# Shaping a nanobody against a BFN domain-containing protein

The target is a BFN domain-containing protein from a Planctomycetota bacterium, and the sequence used here may cover just one domain of it.

Target sequence: MSRTLAHVTKLVQVDGHSHQLLHISEVDGERTLEVMIERNALIAIRSALVGEKNTRPITSDLCTSIIHGLNGTVHETEIHHFDNGTYFAELRLSDSSGKAISIDCRPSDAIAVCLQVNAPIYISETVWDKV

The site combines strands, helices and neighbouring loops, offering both hydrophobic side chains and polar groups. The binder is a nanobody, a single antibody domain with three binding loops called CDR1, CDR2 and CDR3.

Starting binder sequence: QVQLVESGGALVQPGGSLRLSCAASGFTSNNYLMRWYRQAPGKEREWVAGMSAYSVFTSYEDSVKGRFTISRDDARNTVYLQMNSLKPEDTAVYYCNVFNGGDYWGQGTQVTVSS

Modelled complex:
């Protein structure tokens, strides 16, 4: 299944609302997804993008720490499905023995985790075809 | 091998300007996060500025916003920190950091703002 490498290109805060917009674009192309995300997810993504530390660990920090504490490795995320206004992602990692593990994940959470470890973000052609 | 070399630190009077440079080698693309940190004597190292992979986002610590500008020259694989309107509280050792799954640090460059 074909997929393209992507990166976060825009974070849009909407006037005091809990819902925010995340723009994800192809690294070597012009296509863009807009994903509605929660404010806390926007904060997590912004912090990870520029390397600003929060005063206390937030949920994505905890996720990364748990994975590393169990000697796991984060490899990538892929946004692989779109259905009824919802995007679906997998967070792909390996355990201490090198066994592959795929975890169903909201795109915003998977992206925050991947950014924290500089793991690549992919969008499937199947998703591109539906937007 | 990855190497980071900072330069440009100096003694400068309040209100002055400095440009710090961080020459990076051992990287083949702009897909890494670049950051500047600083550490004043007796204090913990603190984040000052960051530039995302592919140079799309920049962000600054509140006390330097409007005075400091991070930039990148991809052809020279060099990151800069332009520091204007310097204050005595900006006195610190400034460190360049690259994040690419792990942290790489330079040796640091001393900035002293004093009359």
């Amino acid at each position: 299944m074909s997929r393209t490498l992507a990166h976060v290109t825009k974070l849009v805060q909407v006037d005091g609302h809990s819902h925010q917009l995340l723009h994800i674009s192809e690294v070597d192309g012009e296509r863009t997804l807009e994903v509605m995300i929660e404010r806390n997810a926007l904060i997590a993504i912004r912090s990870a993008l520029v390397g600003e530390k929060n005063t206390r660990p937030i949920t994505s920090d905890l996720c990364t720490s748990i994975i590393h504490g169990l000697n796991g490795t984060v490899h990538e995320t892929e946004i692989h499905h779109f259905d009824n206004g919802t995007y679906f992602a997998e967070l792909r990692l390996s355990d201490s023995s090198g066994k592959a593990i795929s975890i169903d994940c909201r795109p915003s959470d998977a992206i925050a985790v991947c950014l924290q470890v500089n793991a690549p973000i992919y969008i499937s052609e199947t998703v591109w075809d539906k937007v | 091998q990855v190497q980071l070399v900072e330069s440009g630190g100096a003694l400068v009077q309040p209100g002055g300007s400095l440009r710090l440079s961080c020459a990076a080698s051992g990287f083949t693309s702009n897909n890494y996060l670049m950051r500047w940190y600083r550490q004043a004597p007796g204090k913990e190292r603190e984040w000052v500025a960051g530039m995302s992979a592919y140079s799309v986002f920049t962000s600054y610590e509140d006390s330097v916003k409007g005075r400091f500008t991070i930039s990148r020259d991809d052809a020279r694989n060099t990151v800069y920190l332009q520091m204007n309107s310097l204050k005595p509280e900006d006195t610190a050792v400034y460190y360049c950091n690259v994040f690419n799954g792990g942290d790489y640090w330079g040796q640091g460059t001393q900035v002293t703002v004093s009359s």

Residues are numbered sequentially along each chain, without an antibody numbering scheme. All structures and binding effects described here come from computational prediction, and none has been measured.

At the start, the binder's CDR2 lies against the target's H7 to L11 strand and also reaches V27, L49 and V50. CDR1 and the framework residue W47 cover the target's V50 to E52, while CDR3 meets its V117. Each round applies one or two swaps to the running best, which is initially the starting design.

## Round 1: N31K/F57T

The binder's N31, in CDR1, only grazes the target's N118. Its F57, in CDR2, rests against the target's V8, T9, K10, L11 and L49. What happens when they become lysine and threonine?

Prediction: The variant ranks far worse and cannot be placed reliably on the target. Threonine probably cannot cover the surface that the phenyl ring spans, although the new lysine may also contribute. The starting design stays.

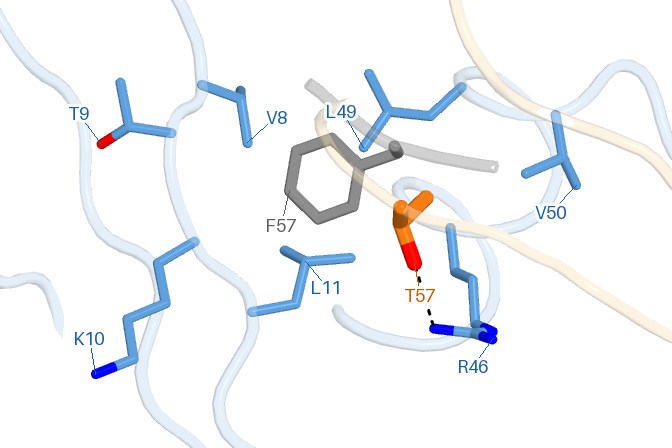
The F57T swap, with the old side chain in gray, the new one in orange, and target residues including V8, T9, K10 and L49 in blue. Dashes in these pictures mark polar contacts in a single prediction; the text follows the consensus of the predictions, so the two can differ.

## Round 2: R35W/N100H

In CDR1, the binder's R35 lies against the target's G51, while N100 in CDR3 has no lasting contact. How do tryptophan and histidine fare in their places?

Prediction: Binding is predicted to be much weaker, and both swaps are dropped. No dependable binding geometry emerges. A rigid indole may fit poorly where flexible arginine approaches the target's backbone, but the histidine's effect cannot be separated out.

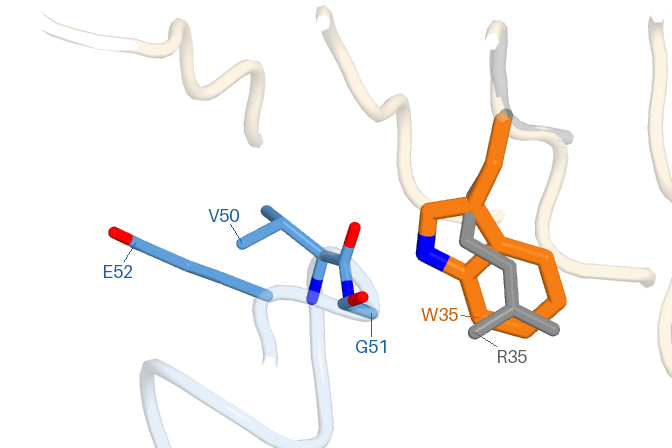
R35W beside target residues V50, G51 and E52, with the variant laid onto the earlier design's pose.

## Round 3: T58N/G101T

The binder's T58, in CDR2, brushes the target's V50, and G101 in CDR3 has no steady partner. Does it matter if they become asparagine and threonine?

Prediction: The design ranks far worse, with its position on the target uncertain, and is set aside. The old contacts do not explain this. Loop shape might, since glycine allows backbone angles that threonine disfavors.

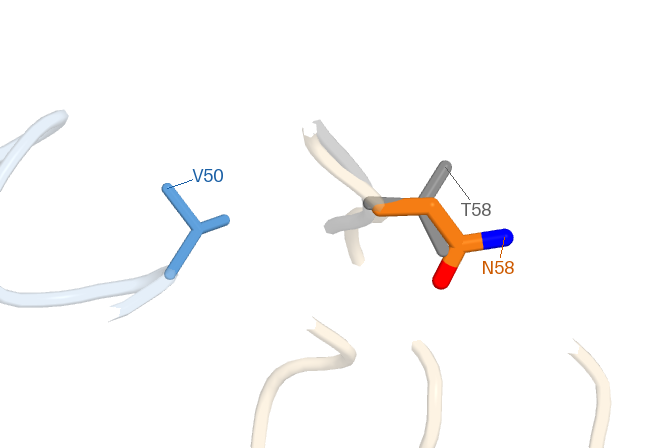
T58N near the target's V50, with the variant superimposed on the earlier design's pose.

## Round 4: N31G/S59T

The binder's N31, at the fringe of the target's N118, loses its side chain. S59, a CDR2 residue sitting against the target's V50, gains a methyl group. How does the interface respond?

Prediction: The modelled interface deteriorates sharply, leaving no trustworthy arrangement to inspect. Threonine's branch may crowd V50, or glycine may loosen CDR1. Neither swap is kept.

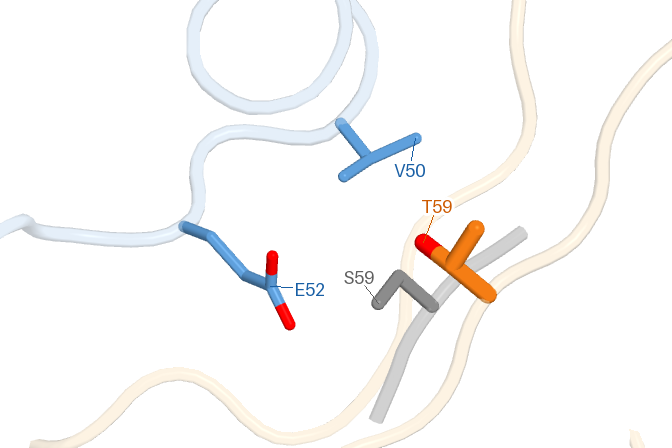
S59T with target residues V50 and E52.

## Round 5: L33I/R35N

Two of the binder's CDR1 residues, L33 and R35, touch the target's V50 and G51 respectively. What follows from reshaping the first into isoleucine and shortening the second to asparagine?

Prediction: This pair is predicted to bind far more weakly, so the starting design remains the running best. The complex is too uncertain to assign contacts. Losing arginine's reach and charge is the larger chemical change and the likelier cause, though neither swap is tested alone.

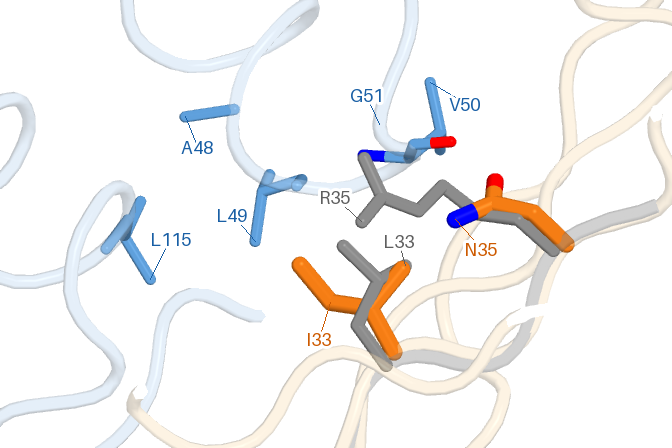
L33I and R35N with target residues A48, L49, V50, G51 and L115.

## Round 6: S52N/S59L

In the binder's CDR2, S52 meets the target's L49 and S59 meets its V50. What do the larger asparagine and leucine do here?

Prediction: The variant ranks much worse, finds no convincing fit and is discarded. Leucine beside valine is chemically reasonable, but only if there is room. Together with round 4, this suggests that space at position 59 is tight, although a second swap clouds both results.

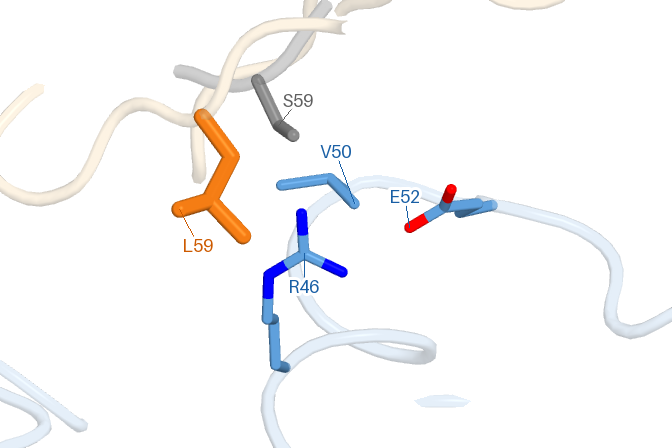
S59L with target residues R46, V50 and E52.

## Round 7: F99Y

The binder's F99, in CDR3, leans on the target's V117. What does adding a hydroxyl to its ring change?

Prediction: The design is predicted to bind more tightly and becomes the running best. Y99 keeps the contact with V117, forms a hydrogen bond to the target's H68, and makes a backbone hydrogen bond to its N118. As the only swap, F99Y earns the credit. Tyrosine probably suits this spot because it preserves the ring's packing while reaching a polar partner.

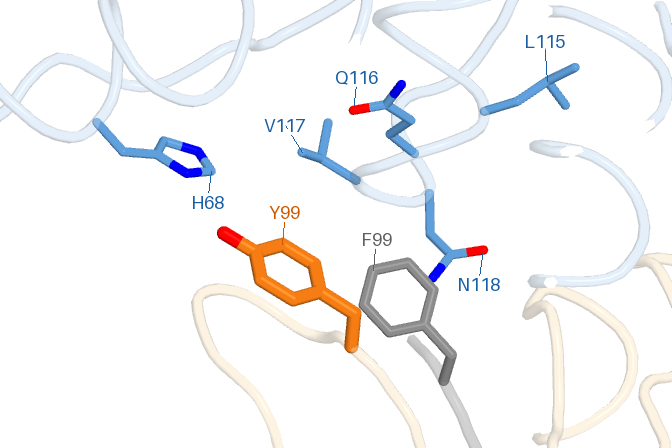
F99Y with target residues H68, L115, Q116, V117 and N118.

## Round 8: Y32R/F57Y

In the running best, Y32 of CDR1 rests on the target's N118, and F57 covers the target's V8, T9, K10 and L49. What if the first becomes arginine and the second gains a hydroxyl?

Prediction: The modelled interface deteriorates greatly, and the pair is rejected. With no reliable structure, the cause is open. The hydroxyl at 57 may be buried without a partner, or arginine may be a poor substitute for an uncharged packing residue at 32.

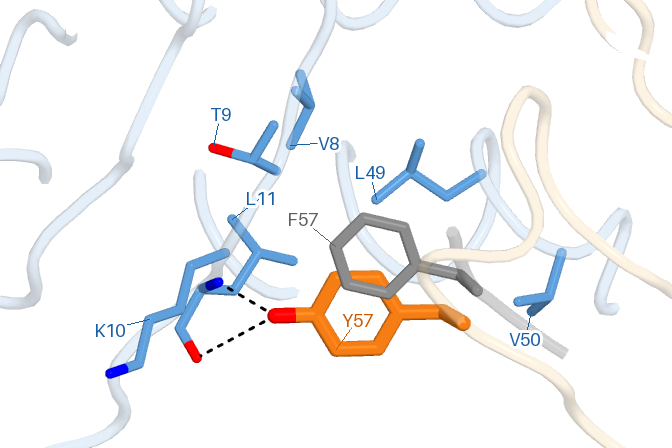
F57Y with target residues V8 to L11, L49 and V50.

## Round 9: Y54F/V56D

The binder's Y54 lies against the target's H7 and V27, and its CDR2 neighbour V56 touches the target's T9. How does removing the hydroxyl at 54 while placing aspartate at 56 turn out?

Prediction: The variant ranks far worse and has no well-defined placement, so the running best is unchanged. Aspartate is the stronger suspect, because stripping water from a charged group is costly at a contact that valine makes by simple packing.

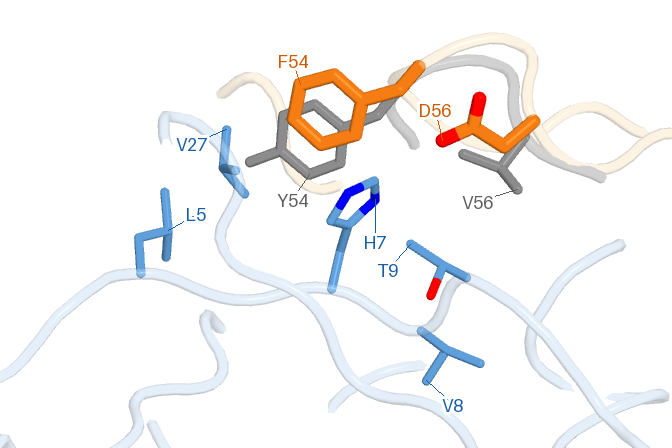
Y54F and V56D near target residues H7, T9 and V27, with the variant overlaid on the earlier design's pose.

## Round 10: N30R/Y54F

The binder's N30, in CDR1, makes no consistent contact, while Y54 still touches the target's H7 and V27. What happens when arginine at 30 accompanies phenylalanine at 54?

Prediction: The modelled interface improves, and both swaps join F99Y in the running best. R30 forms a salt bridge with the target's D28, and F54 retains the contacts with H7 and V27. The charge pair, the more hydrophobic ring or both may help. The result also points further toward V56D as the trouble in round 9.

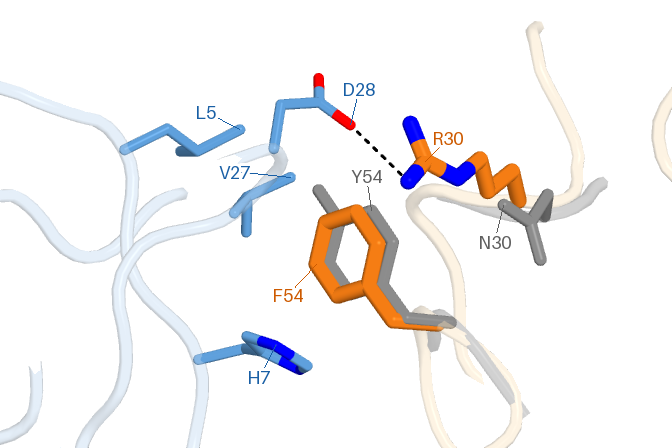
N30R and Y54F with target residues L5, H7, V27 and D28.

## Round 11: R30Q/N31W

The binder's R30 now pairs with the target's D28, and N31 still skims the target's N118. How do neutral glutamine and bulky tryptophan compare?

Prediction: Much weaker binding is expected, and the variant is not kept. Its orientation on the target is unresolved. Glutamine cannot form a salt bridge and tryptophan may be too wide for this spot, but their shares of the loss are unknown.

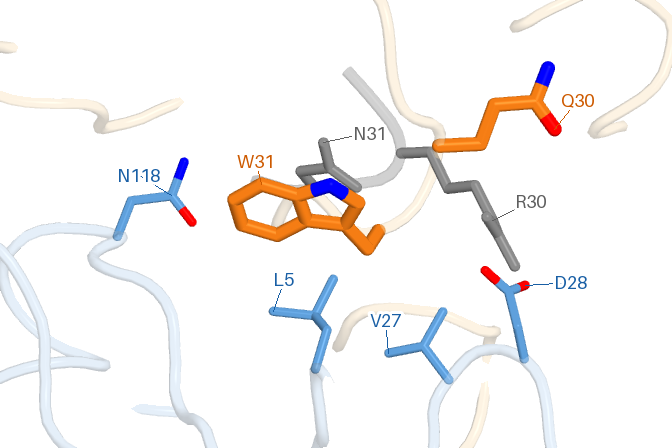
R30Q and N31W with target residues L5, V27, D28 and N118.

## Round 12: R30Q/F57H

Glutamine again replaces the binder's R30, the partner of the target's D28. Histidine replaces F57, which sits over the target's V8, T9, K10 and L49. Where does this combination rank?

Prediction: It ranks far worse, yields no credible complex and is dropped. A smaller, more polar ring probably suits V8 and L49 less well. That fits the other replacements of F57, although R30Q could contribute too.

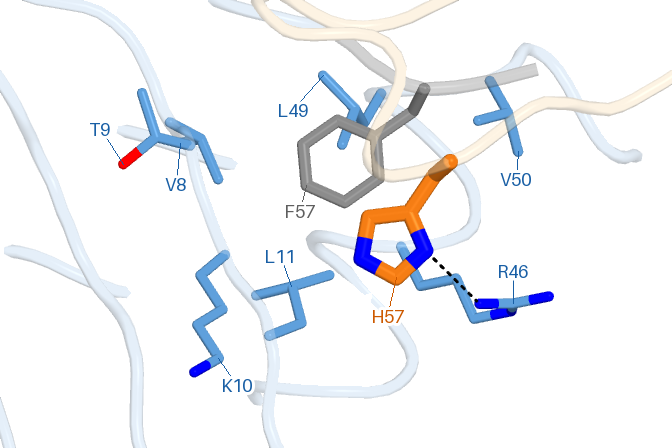
F57H with target residues including V8, T9, K10 and L49.

## Round 13: N31Y/F54G

The binder's N31, in slight contact with the target's N118, becomes tyrosine. F54, which meets the target's H7 and V27, becomes glycine. What comes of adding one ring and removing another?

Prediction: The design is predicted to bind far more weakly, and the running best holds. No clear binding mode is found. Glycine leaves no side chain to meet H7 and V27 and may make CDR2 floppier, which could account for the loss.

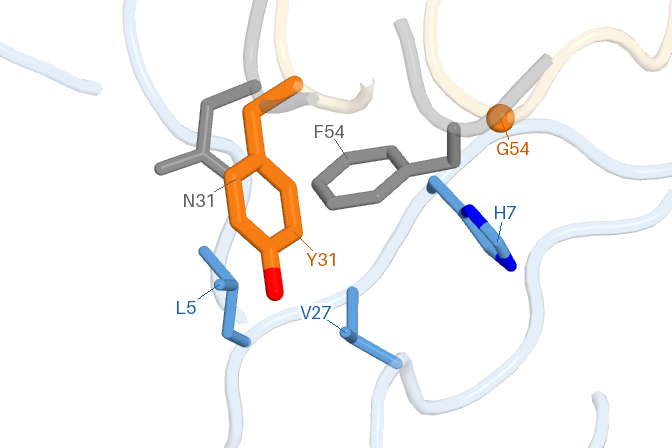
N31Y and F54G with target residues L5, H7 and V27.

## Round 14: N31Y/L33I

Tyrosine again replaces the binder's N31 at the edge of the target's N118, and isoleucine replaces L33, which touches the target's V50 and has a backbone hydrogen bond to N118. How do these CDR1 swaps behave together?

Prediction: The pair ranks better and enters the running best. Y31 reaches the target's L5, while I33 keeps the old interactions and adds the target's L49. The binder's R35 also gains a hydrogen bond to the backbone of the target's G51. Broader packing is a plausible reason, with neither swap isolated.

Both swaps appeared earlier in losing pairs, which casts more suspicion on R35N and F54G. A poor result for a pair does not rule out each of its members.

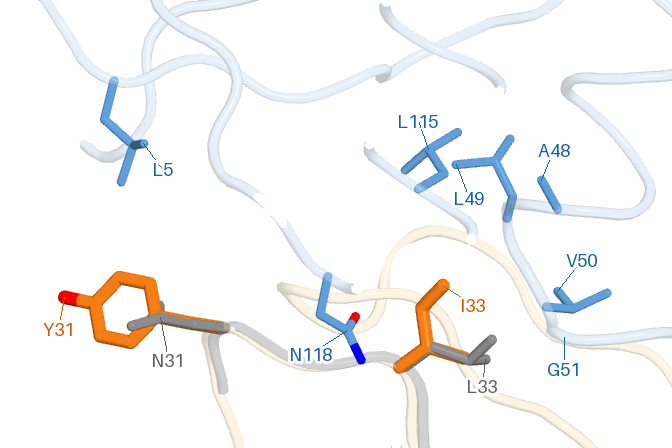
N31Y and L33I with target residues including L5, L49, V50 and N118.

## Round 15: R30K/Y32M

The binder's R30 bridges to the target's D28, and Y32 lies on the target's N118. What do lysine and methionine make of these contacts?

Prediction: The variant ranks about the same, so the running best stays. K30 has no stable contact, while M32 still rests on N118. Elsewhere, the binder's Y31 loses the target's L5, I33 gains the target's L115, and W47 forms a hydrogen bond to the backbone of the target's V50. Gains and losses may cancel, and the salt bridge appears dispensable in this setting.

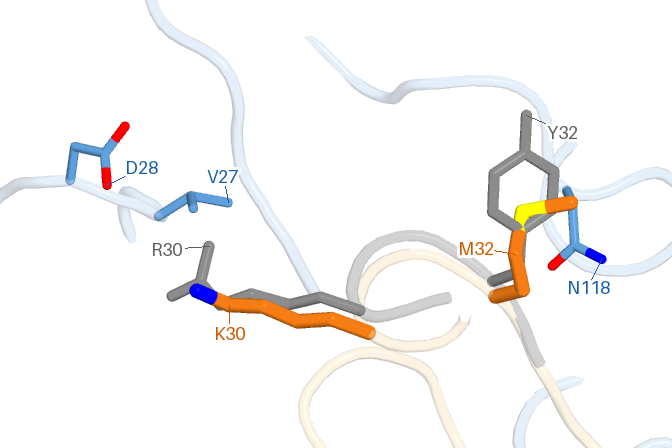
R30K and Y32M with target residues V27, D28 and N118.

## The overall best: N30R/N31Y/L33I/Y54F/F99Y

The design from round 14 is the overall best. It ranks far better than the start, and its interface is predicted with confidence.

Final binder sequence: QVQLVESGGALVQPGGSLRLSCAASGFTSRYYIMRWYRQAPGKEREWVAGMSAFSVFTSYEDSVKGRFTISRDDARNTVYLQMNSLKPEDTAVYYCNVYNGGDYWGQGTQVTVSS

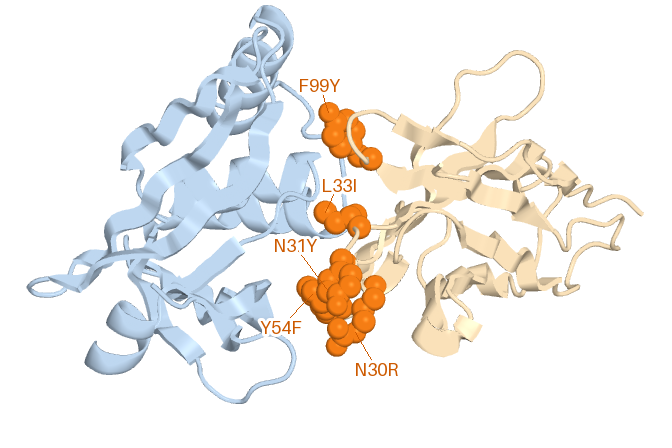
The whole final complex, with the target in pale blue, the binder in pale orange, and the side chains that differ from the start as orange spheres.

## What this target wants from a binder

The predictions favor a hydrophobic CDR2 face: phenylalanine at binder position 57 over the target's V8 to K10 and L49, an aromatic ring at 54 against its H7 and V27, and valine at 56 against its T9. Small serines remain at 52 and 59, beside the target's L49 and V50. In CDR3, tyrosine at 99 has the clearest support, combining packing on the target's V117 with hydrogen bonds to its H68 and N118.

In CDR1, the favored combination has tyrosine at 31 near the target's L5, isoleucine at 33 on its L49 and V50, and arginine at 35 reaching its G51 backbone. Arginine at 30 can pair with the target's D28, though a design without that bridge ranks similarly. Position 32 appears to accept tyrosine or methionine.

The predictions disfavor designs that shrink or add polarity to binder position 57, remove the ring at 54, put a charge at 56 or 32, enlarge 52 or 59, or replace R35. These warnings all come from paired swaps, so each marks a likely risk whose individual effect is untested.